We began with a minibinder of 67 residues, modelled against an EndoU domain-containing protein from the Terrabacteria group. Its second helix lay along the target and made most of the contacts, while its first helix touched more lightly. The structures and binding outcomes that follow all came from computation, and none was measured.

The target sequence, possibly one domain of the protein, was: MLDKKGMEHILTRHHPNYWDGSVKKTQSFFDSSMSVDDVQSAIGQVMRQNRDTLVQRGSQGMYQIRGNVNGVDYVLGMNRGRVGQFYPESP

The starting binder was: QSAISRMFERILDTIGHIFRSLERKRKKTKSSKKKWALKDLYLSFLELQFRVFANKFKHDQAEAAAQ

The two are predicted to dock like this:
Amino acid sequence: MLDKKGMEHILTRHHPNYWDGSVKKTQSFFDSSMSVDDVQSAIGQVMRQNRDTLVQRGSQGMYQIRGNVNGVDYVLGMNRGRVGQFYPESP
Amino acid sequence: QSAISRMFERILDTIGHIFRSLERKRKKTKSSKKKWALKDLYLSFLELQFRVFANKFKHDQAEAAAQ
């Protein structure tokens, strides 16, 4: 489950076309050619690569899963059953 | 906030409630067949949530551009 900010939070932090100017020491961005639908599809693919972890951990605690979509590794952060993070890992 | 954007928020709240309910049922179910079916349904609702979020974001962006 995503919190109410959901995709807005993910895209305004990590998508070059929607970036809100937030800066961290290590900042990763989606490829600028990725549409909103491409980001949503990547999230789904990472989830399918981690079905057992998602079912086992569910809404308990804070944890990350990782997947590869079109050769790019992504991190998806779960916090008490909400997706709070999604971003590519730096190469 | 538009009426359509509020509708998307209500849909997301409903999906969230269904998601938690499925998690509780799955934890209590003893049948292996029912556990497998609930696992698939649980994951399907999780993916549905992202489709709704993506559509909400696109709607809100299009509405902002039209202002």

Near the start of the second helix, binder Lys39, Asp40 and Glu47 formed salt bridges with target Asp52, Arg51 and Arg48, respectively. Binder Leu43, Leu46 and Phe50 covered a hydrophobic stretch that included target Ile43, Met47 and Leu54, and binder Phe53, Phe57 and Lys58 extended the interface beyond it. Each mutant was compared with the reference, meaning the best design up to that point, and every change was made in the binder.

The first mutant combined Arg51→Asp with Lys58→Gln, and it ranked worse. Binder Lys58 had rested on target Val36 and paired with target Asp37, whereas binder Arg51 had only grazed target Gln40. Glutamine could not supply that salt bridge, a plausible cost, but the mutant had no reliable placement and the changes could not be separated.

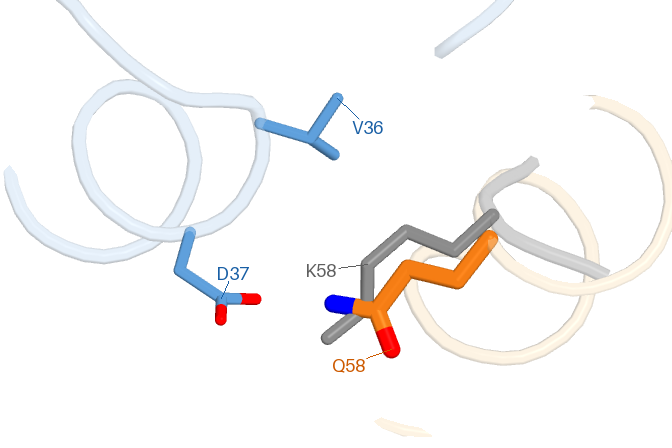
Lys58→Gln is laid onto the earlier pose beside target Val36 and Asp37, with the old side chain gray, the new one orange and the target's residues blue. In every panel, a dashed line is a polar contact in that particular model; a bond that most other predictions lack is treated as absent in the text.

With Leu43→Arg, predicted binding was weaker. The leucine had nestled against target Arg51, Leu54 and Val55. Where the mutant sat was uncertain, but a positive charge presumably made a poor neighbour for an arginine and two hydrophobic side chains.

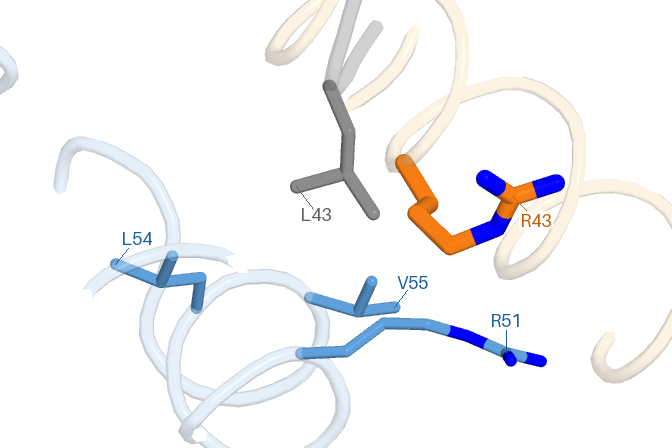
Leu43→Arg is shown with target Arg51, Leu54 and Val55.

Tyr42→Trp and Ala54→Lys together were predicted to be harmful. Binder Tyr42 had hydrogen-bonded to the backbone of target Leu54, and binder Ala54 had sat against target Gln40. Losing the tyrosine hydroxyl or crowding either site might have mattered, though there was no trustworthy model of the complex to check.

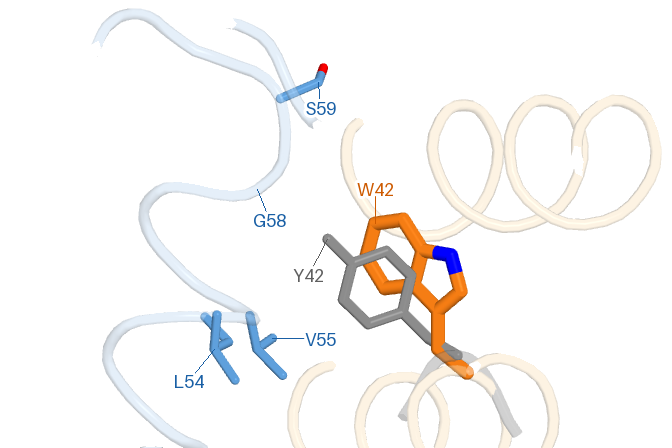
Tyr42→Trp is overlaid on the earlier pose near target Leu54, Val55, Gly58 and Ser59.

Next came Gly16→Leu with Lys58→Tyr, which ranked worse and could not be placed with confidence. Binder Gly16 had made no lasting contact with the target. Replacing binder Lys58 again removed the positive partner of target Asp37, but the new leucine could also have contributed.

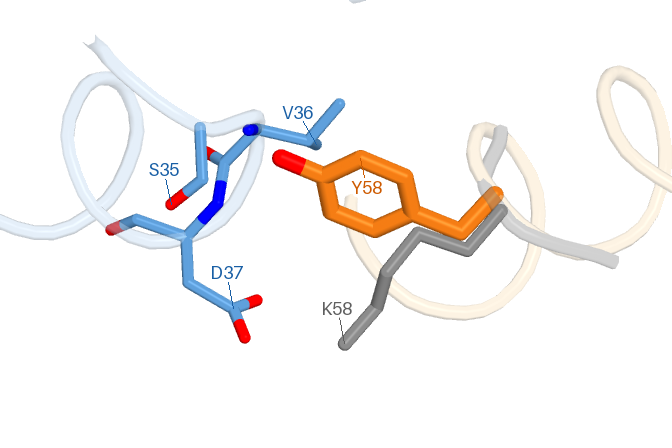
Lys58→Tyr is laid onto the earlier pose beside target Ser35, Val36 and Asp37.

Leu43→Asp gave weaker predicted binding. One might have expected an acid to suit target Arg51, yet no dependable pose emerged. Since both charges had now fared poorly here, the likelier need was for leucine's nonpolar bulk against target Leu54, Val55 and the stalk of that arginine.

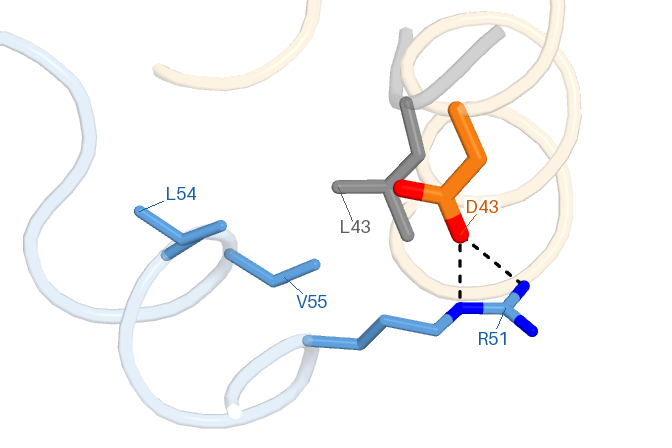
Leu43→Asp appears with target Arg51, Leu54 and Val55.

On the first helix, Phe19→Tyr with Glu23→Trp ranked worse. Binder Phe19 had merely brushed target Gly81, but binder Glu23 had lain against target Gly58 and hydrogen-bonded to the side chain and backbone of target Ser59. Tryptophan probably could not reproduce that grip, although the mutant's pose was unresolved and neither change was isolated.

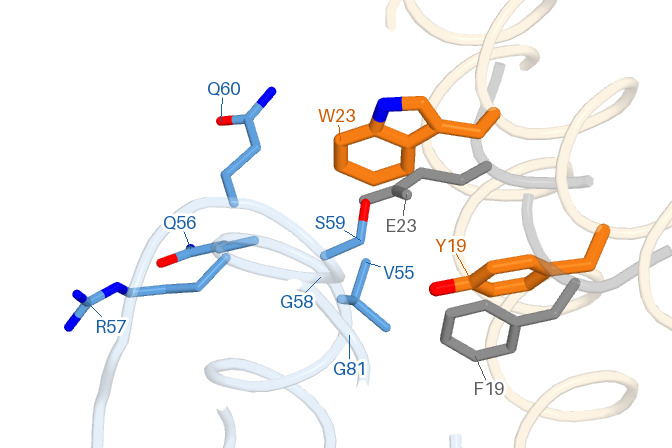
Glu23→Trp and Phe19→Tyr are drawn with target Val55 through Gln60 and Gly81.

Phe53→Ser was predicted to be helpful. The phenylalanine had spread across target Lys4, Gly6 and Met7. Serine stayed against Met7 and added a hydrogen bond to its backbone, while binder Ala54 also came to rest on that methionine. This spot apparently suited a small polar group able to approach the main chain. The mutant became the reference.

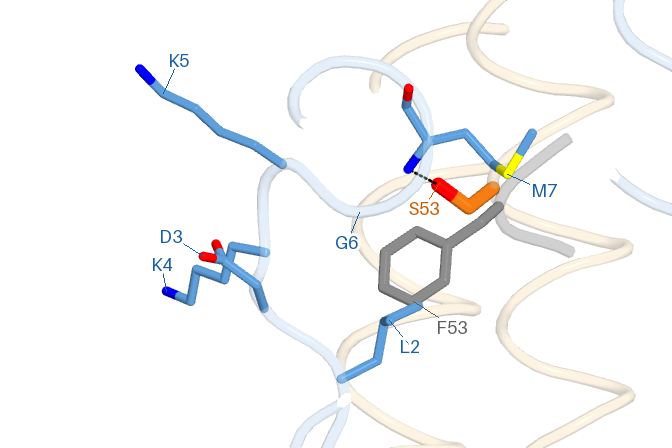
Phe53→Ser is shown beside target Leu2 through Met7.

With Ser53 carried forward, Glu23→Gln ranked worse. The glutamate's hydrogen bond to target Ser59 disappeared, and the glutamine scarcely reached target Gln56. The whole binder shifted: its Glu9 found a salt bridge with target Arg82, but its Gln49 lost a hydrogen bond to the backbone of target Leu2. Such movement after a swap of similar shapes suggested that the carboxylate helped hold the binder in register.

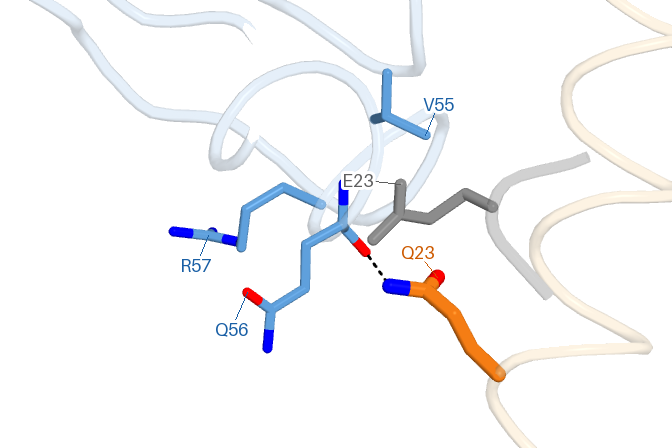
Glu23→Gln is shown near target Val55, Gln56 and Arg57, with the old binder laid onto the new pose.

Predicted binding was far weaker for Glu23→Asn with Arg26→Ser. Shorter and uncharged, asparagine may have been unable to keep the bond to target Ser59. Binder Arg26 had only skimmed target Val55, Gly58 and Ser59, and without a credible pose its share of the loss stayed unknown.

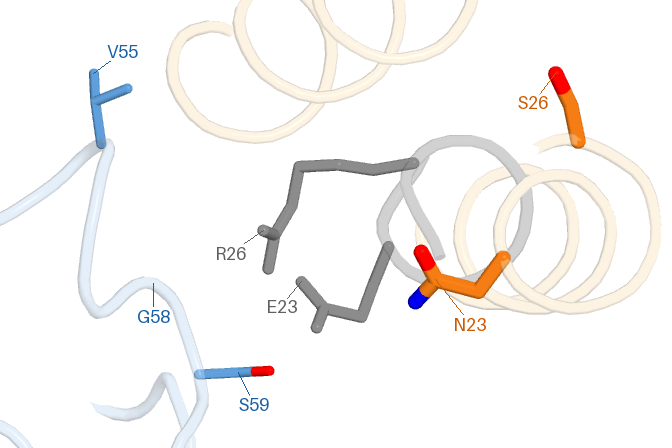
Glu23→Asn and Arg26→Ser are overlaid on the earlier pose with target Val55, Gly58 and Ser59.

Arg51→Glu, on its own, ranked far worse and left the binder's placement in doubt. The old arginine's faint contact with target Gln40 did not explain so large an effect. One possibility was repulsion from target Asp37, a helical turn from Gln40, which would also fit the earlier mutant with aspartate here.

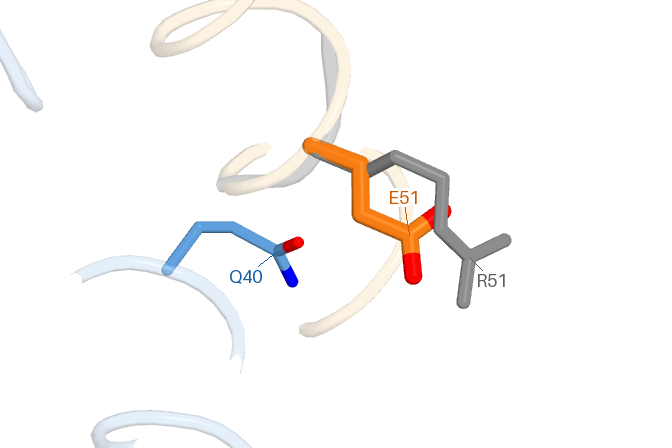
Arg51→Glu is laid onto the earlier pose next to target Gln40.

Arg26→Ile and Trp36→Glu together made predicted binding far stronger. Binder Trp36 had leaned on target Val55; the glutamate instead engaged target Arg51 through a salt bridge and a backbone hydrogen bond. Meanwhile binder Ile26 settled onto Val55, which the arginine had hardly met, and binder Leu43 and Leu46 gained contact with target Arg48 and Leu54, respectively. The pair seemed to match a hydrophobe to the valine and an acid to the arginine, though neither earned the credit alone. Both entered the reference.

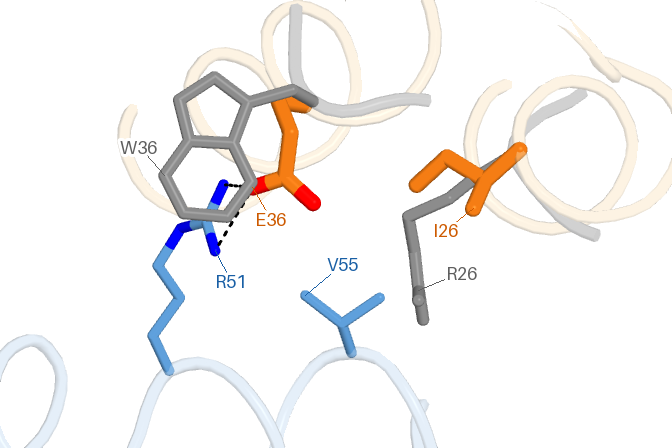
Trp36→Glu and Arg26→Ile are shown with target Arg51 and Val55, the old binder laid onto the new pose.

Ser53→Ile was predicted to be very harmful. Isoleucine still touched target Met7 but had no hydroxyl for its backbone. Binder Ala54 also lost Met7, and binder Phe50 lost target Met47. Taken with the original phenylalanine, this suggested that small size and hydrogen bonding mattered more here than hydrophobic surface.

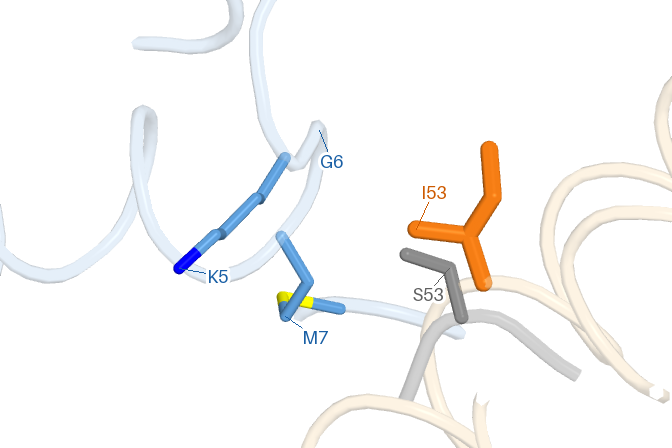
Ser53→Ile appears beside target Lys5, Gly6 and Met7.

The Leu46→Glu mutant ranked worse. Leucine had spanned target Met47 and Leu54, whereas glutamate kept only Met47, and binder Glu36 lost its backbone hydrogen bond to target Arg51. A carboxylate probably paid to shed water on this greasy patch and received little in return.

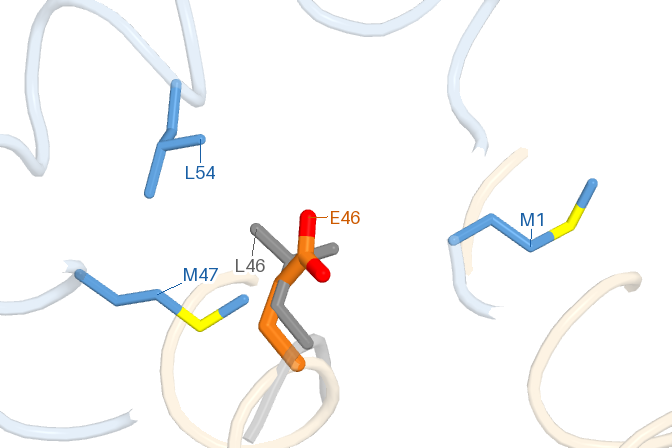
Leu46→Glu is drawn with target Met1, Met47 and Leu54.

When Phe19→Tyr was paired with Leu43→Phe, predicted binding weakened. Locally, little looked amiss: binder position 19, previously without a steady contact, gained a hydrogen bond to the backbone of target Gly81, and binder Phe43 kept the leucine's partners, target Met47, Arg48 and Arg51. However, binder Ile26 came off target Val55, and binder Lys39 came off target Arg51. The added bulk may have pried that end loose.

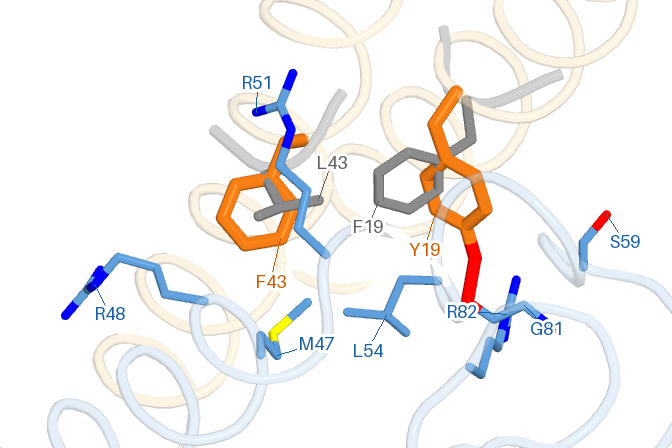
Leu43→Phe and Phe19→Tyr are shown with target residues including Met47, Arg48, Arg51 and Gly81.

Leu43→Gln with Gln61→Lys was predicted to be harmful. Binder Gln43 hydrogen-bonded to the backbone of target Met47 but gave up the leucine's contact with target Arg48. At the far end, binder Lys61 only grazed target Tyr18, where glutamine had lain against it. Either loss of packing could have outweighed the new bond.

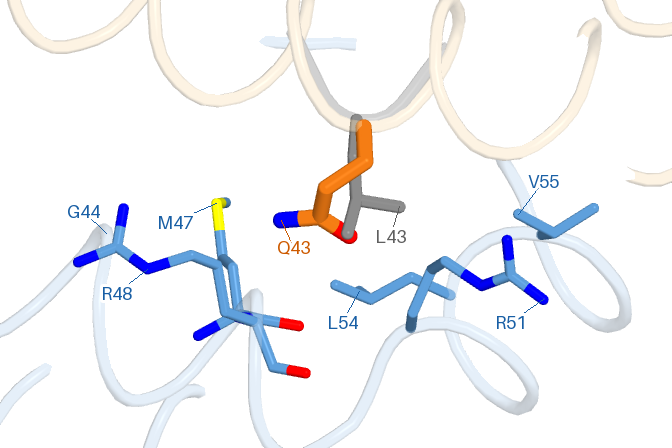
Leu43→Gln appears among target Gly44, Met47, Arg48, Arg51, Leu54 and Val55.

Phe50→Val with Arg51→Val ranked far better. Binder Val50 kept target Ile43 and Met47, let go of target Met7 and Val83, and joined binder Val51 against target Gln40. On the first helix, binder Phe19 gained target Ser59 and Gly81, and binder Arg20 also reached Ser59. Smaller side chains may have let both helices seat more closely, although neither change was tested alone. This mutant became the reference.

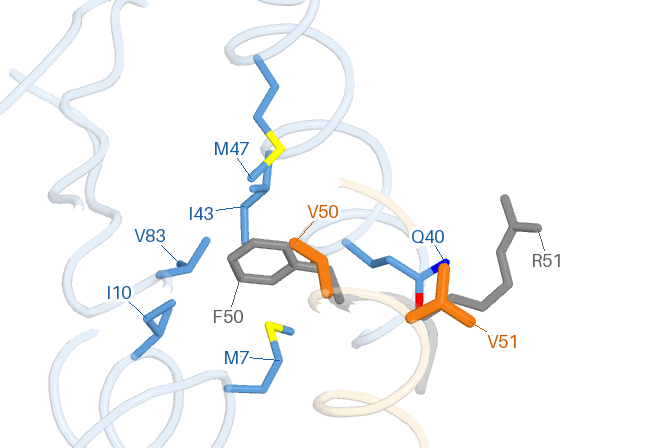
Phe50→Val and Arg51→Val are drawn with target Met7, Ile10, Gln40, Ile43, Met47 and Val83.

Val51→Phe was predicted to be harmless, ranking about the same. The ring lay on target Gln40 as the valine had, suggesting room for nonpolar groups of different sizes. Elsewhere contacts were traded, with binder Leu12 meeting target Arg82 while binder Asp13 lost its salt bridge to it. The reference kept valine.

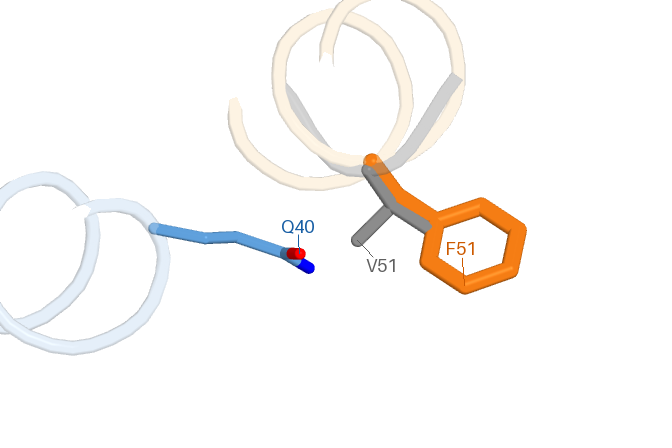
Val51→Phe is shown next to target Gln40.

For Leu12→Lys with Glu23→His, predicted binding was weaker. Binder Lys12 put a positive charge near target Arg82, which leucine had only brushed, and binder Asp13 lost its salt bridge there. Binder His23 bonded to the backbone of target Val55 but gave up the glutamate's hydrogen bonds to target Ser59. Repulsion and the lost anchor were both plausible causes.

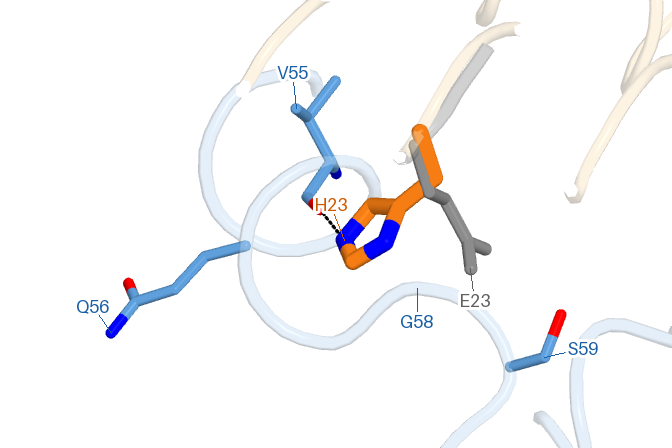
Glu23→His appears with target Val55, Gln56, Gly58 and Ser59.

Leu43→Glu with Phe57→Tyr ranked far worse. Binder Glu43 formed a salt bridge with target Arg51 but left target Met47. Binder Phe57 had fitted among target Glu8, Leu11, Tyr18 and Val36; tyrosine kept only Val36 of these and met target Met7. The binder shifted, and its Phe19 lost target Ser59 and Gly81. Added polarity at either packing site may have unseated it.

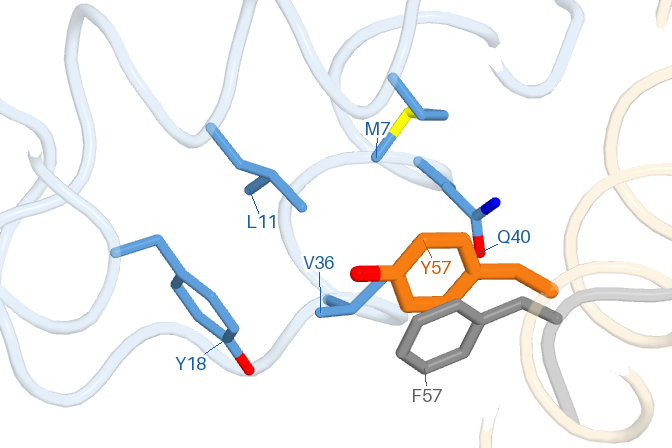
Phe57→Tyr is shown with target Met7, Leu11, Tyr18, Val36 and Gln40, the old binder laid onto the new pose.

The best design overall therefore carried Arg26→Ile, Trp36→Glu, Phe50→Val, Arg51→Val and Phe53→Ser. It ranked far better than the start, and its interface was predicted with confidence.

Its sequence was: QSAISRMFERILDTIGHIFRSLERKIKKTKSSKKKEALKDLYLSFLELQVVVSANKFKHDQAEAAAQ

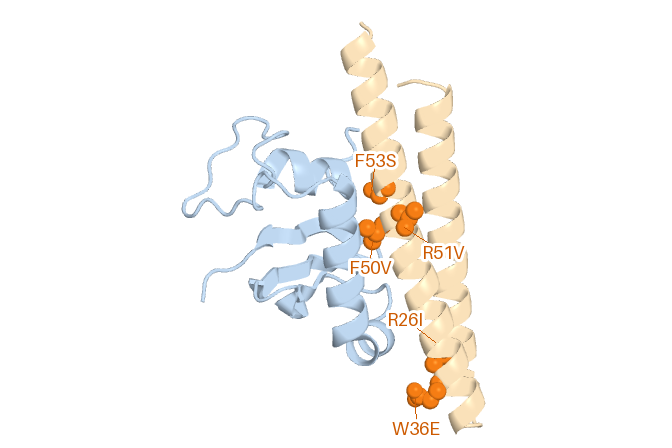
The whole final complex shows the target in pale blue, the binder in pale orange and the side chains that differ from the start as orange spheres.

So what did this target want from a binder? The predictions favored a hydrophobic face of moderate bulk: binder Leu43 and Leu46 over target Met47, binder Val50 and Val51 together by target Gln40, and binder Phe57 retained among target Leu11, Tyr18 and Val36. Binder position 51 also accepted phenylalanine. Around that face they favored well-placed polar groups, with binder Ser53 at the backbone of target Met7 and binder Glu23 at target Ser59. Binder Glu36 opposite target Arg51 was favored jointly with binder Ile26 on target Val55, and binder Lys58 seemed worth keeping by target Asp37, though that evidence came only from paired changes.

The predictions argued against charge at binder position 43, an acid at 46 or 51, a bulky hydrophobe at 53, and giving up the glutamate at 23. Nor was a new hydrogen bond or salt bridge enough in itself: several mutants gained one, lost packing elsewhere, and ranked worse.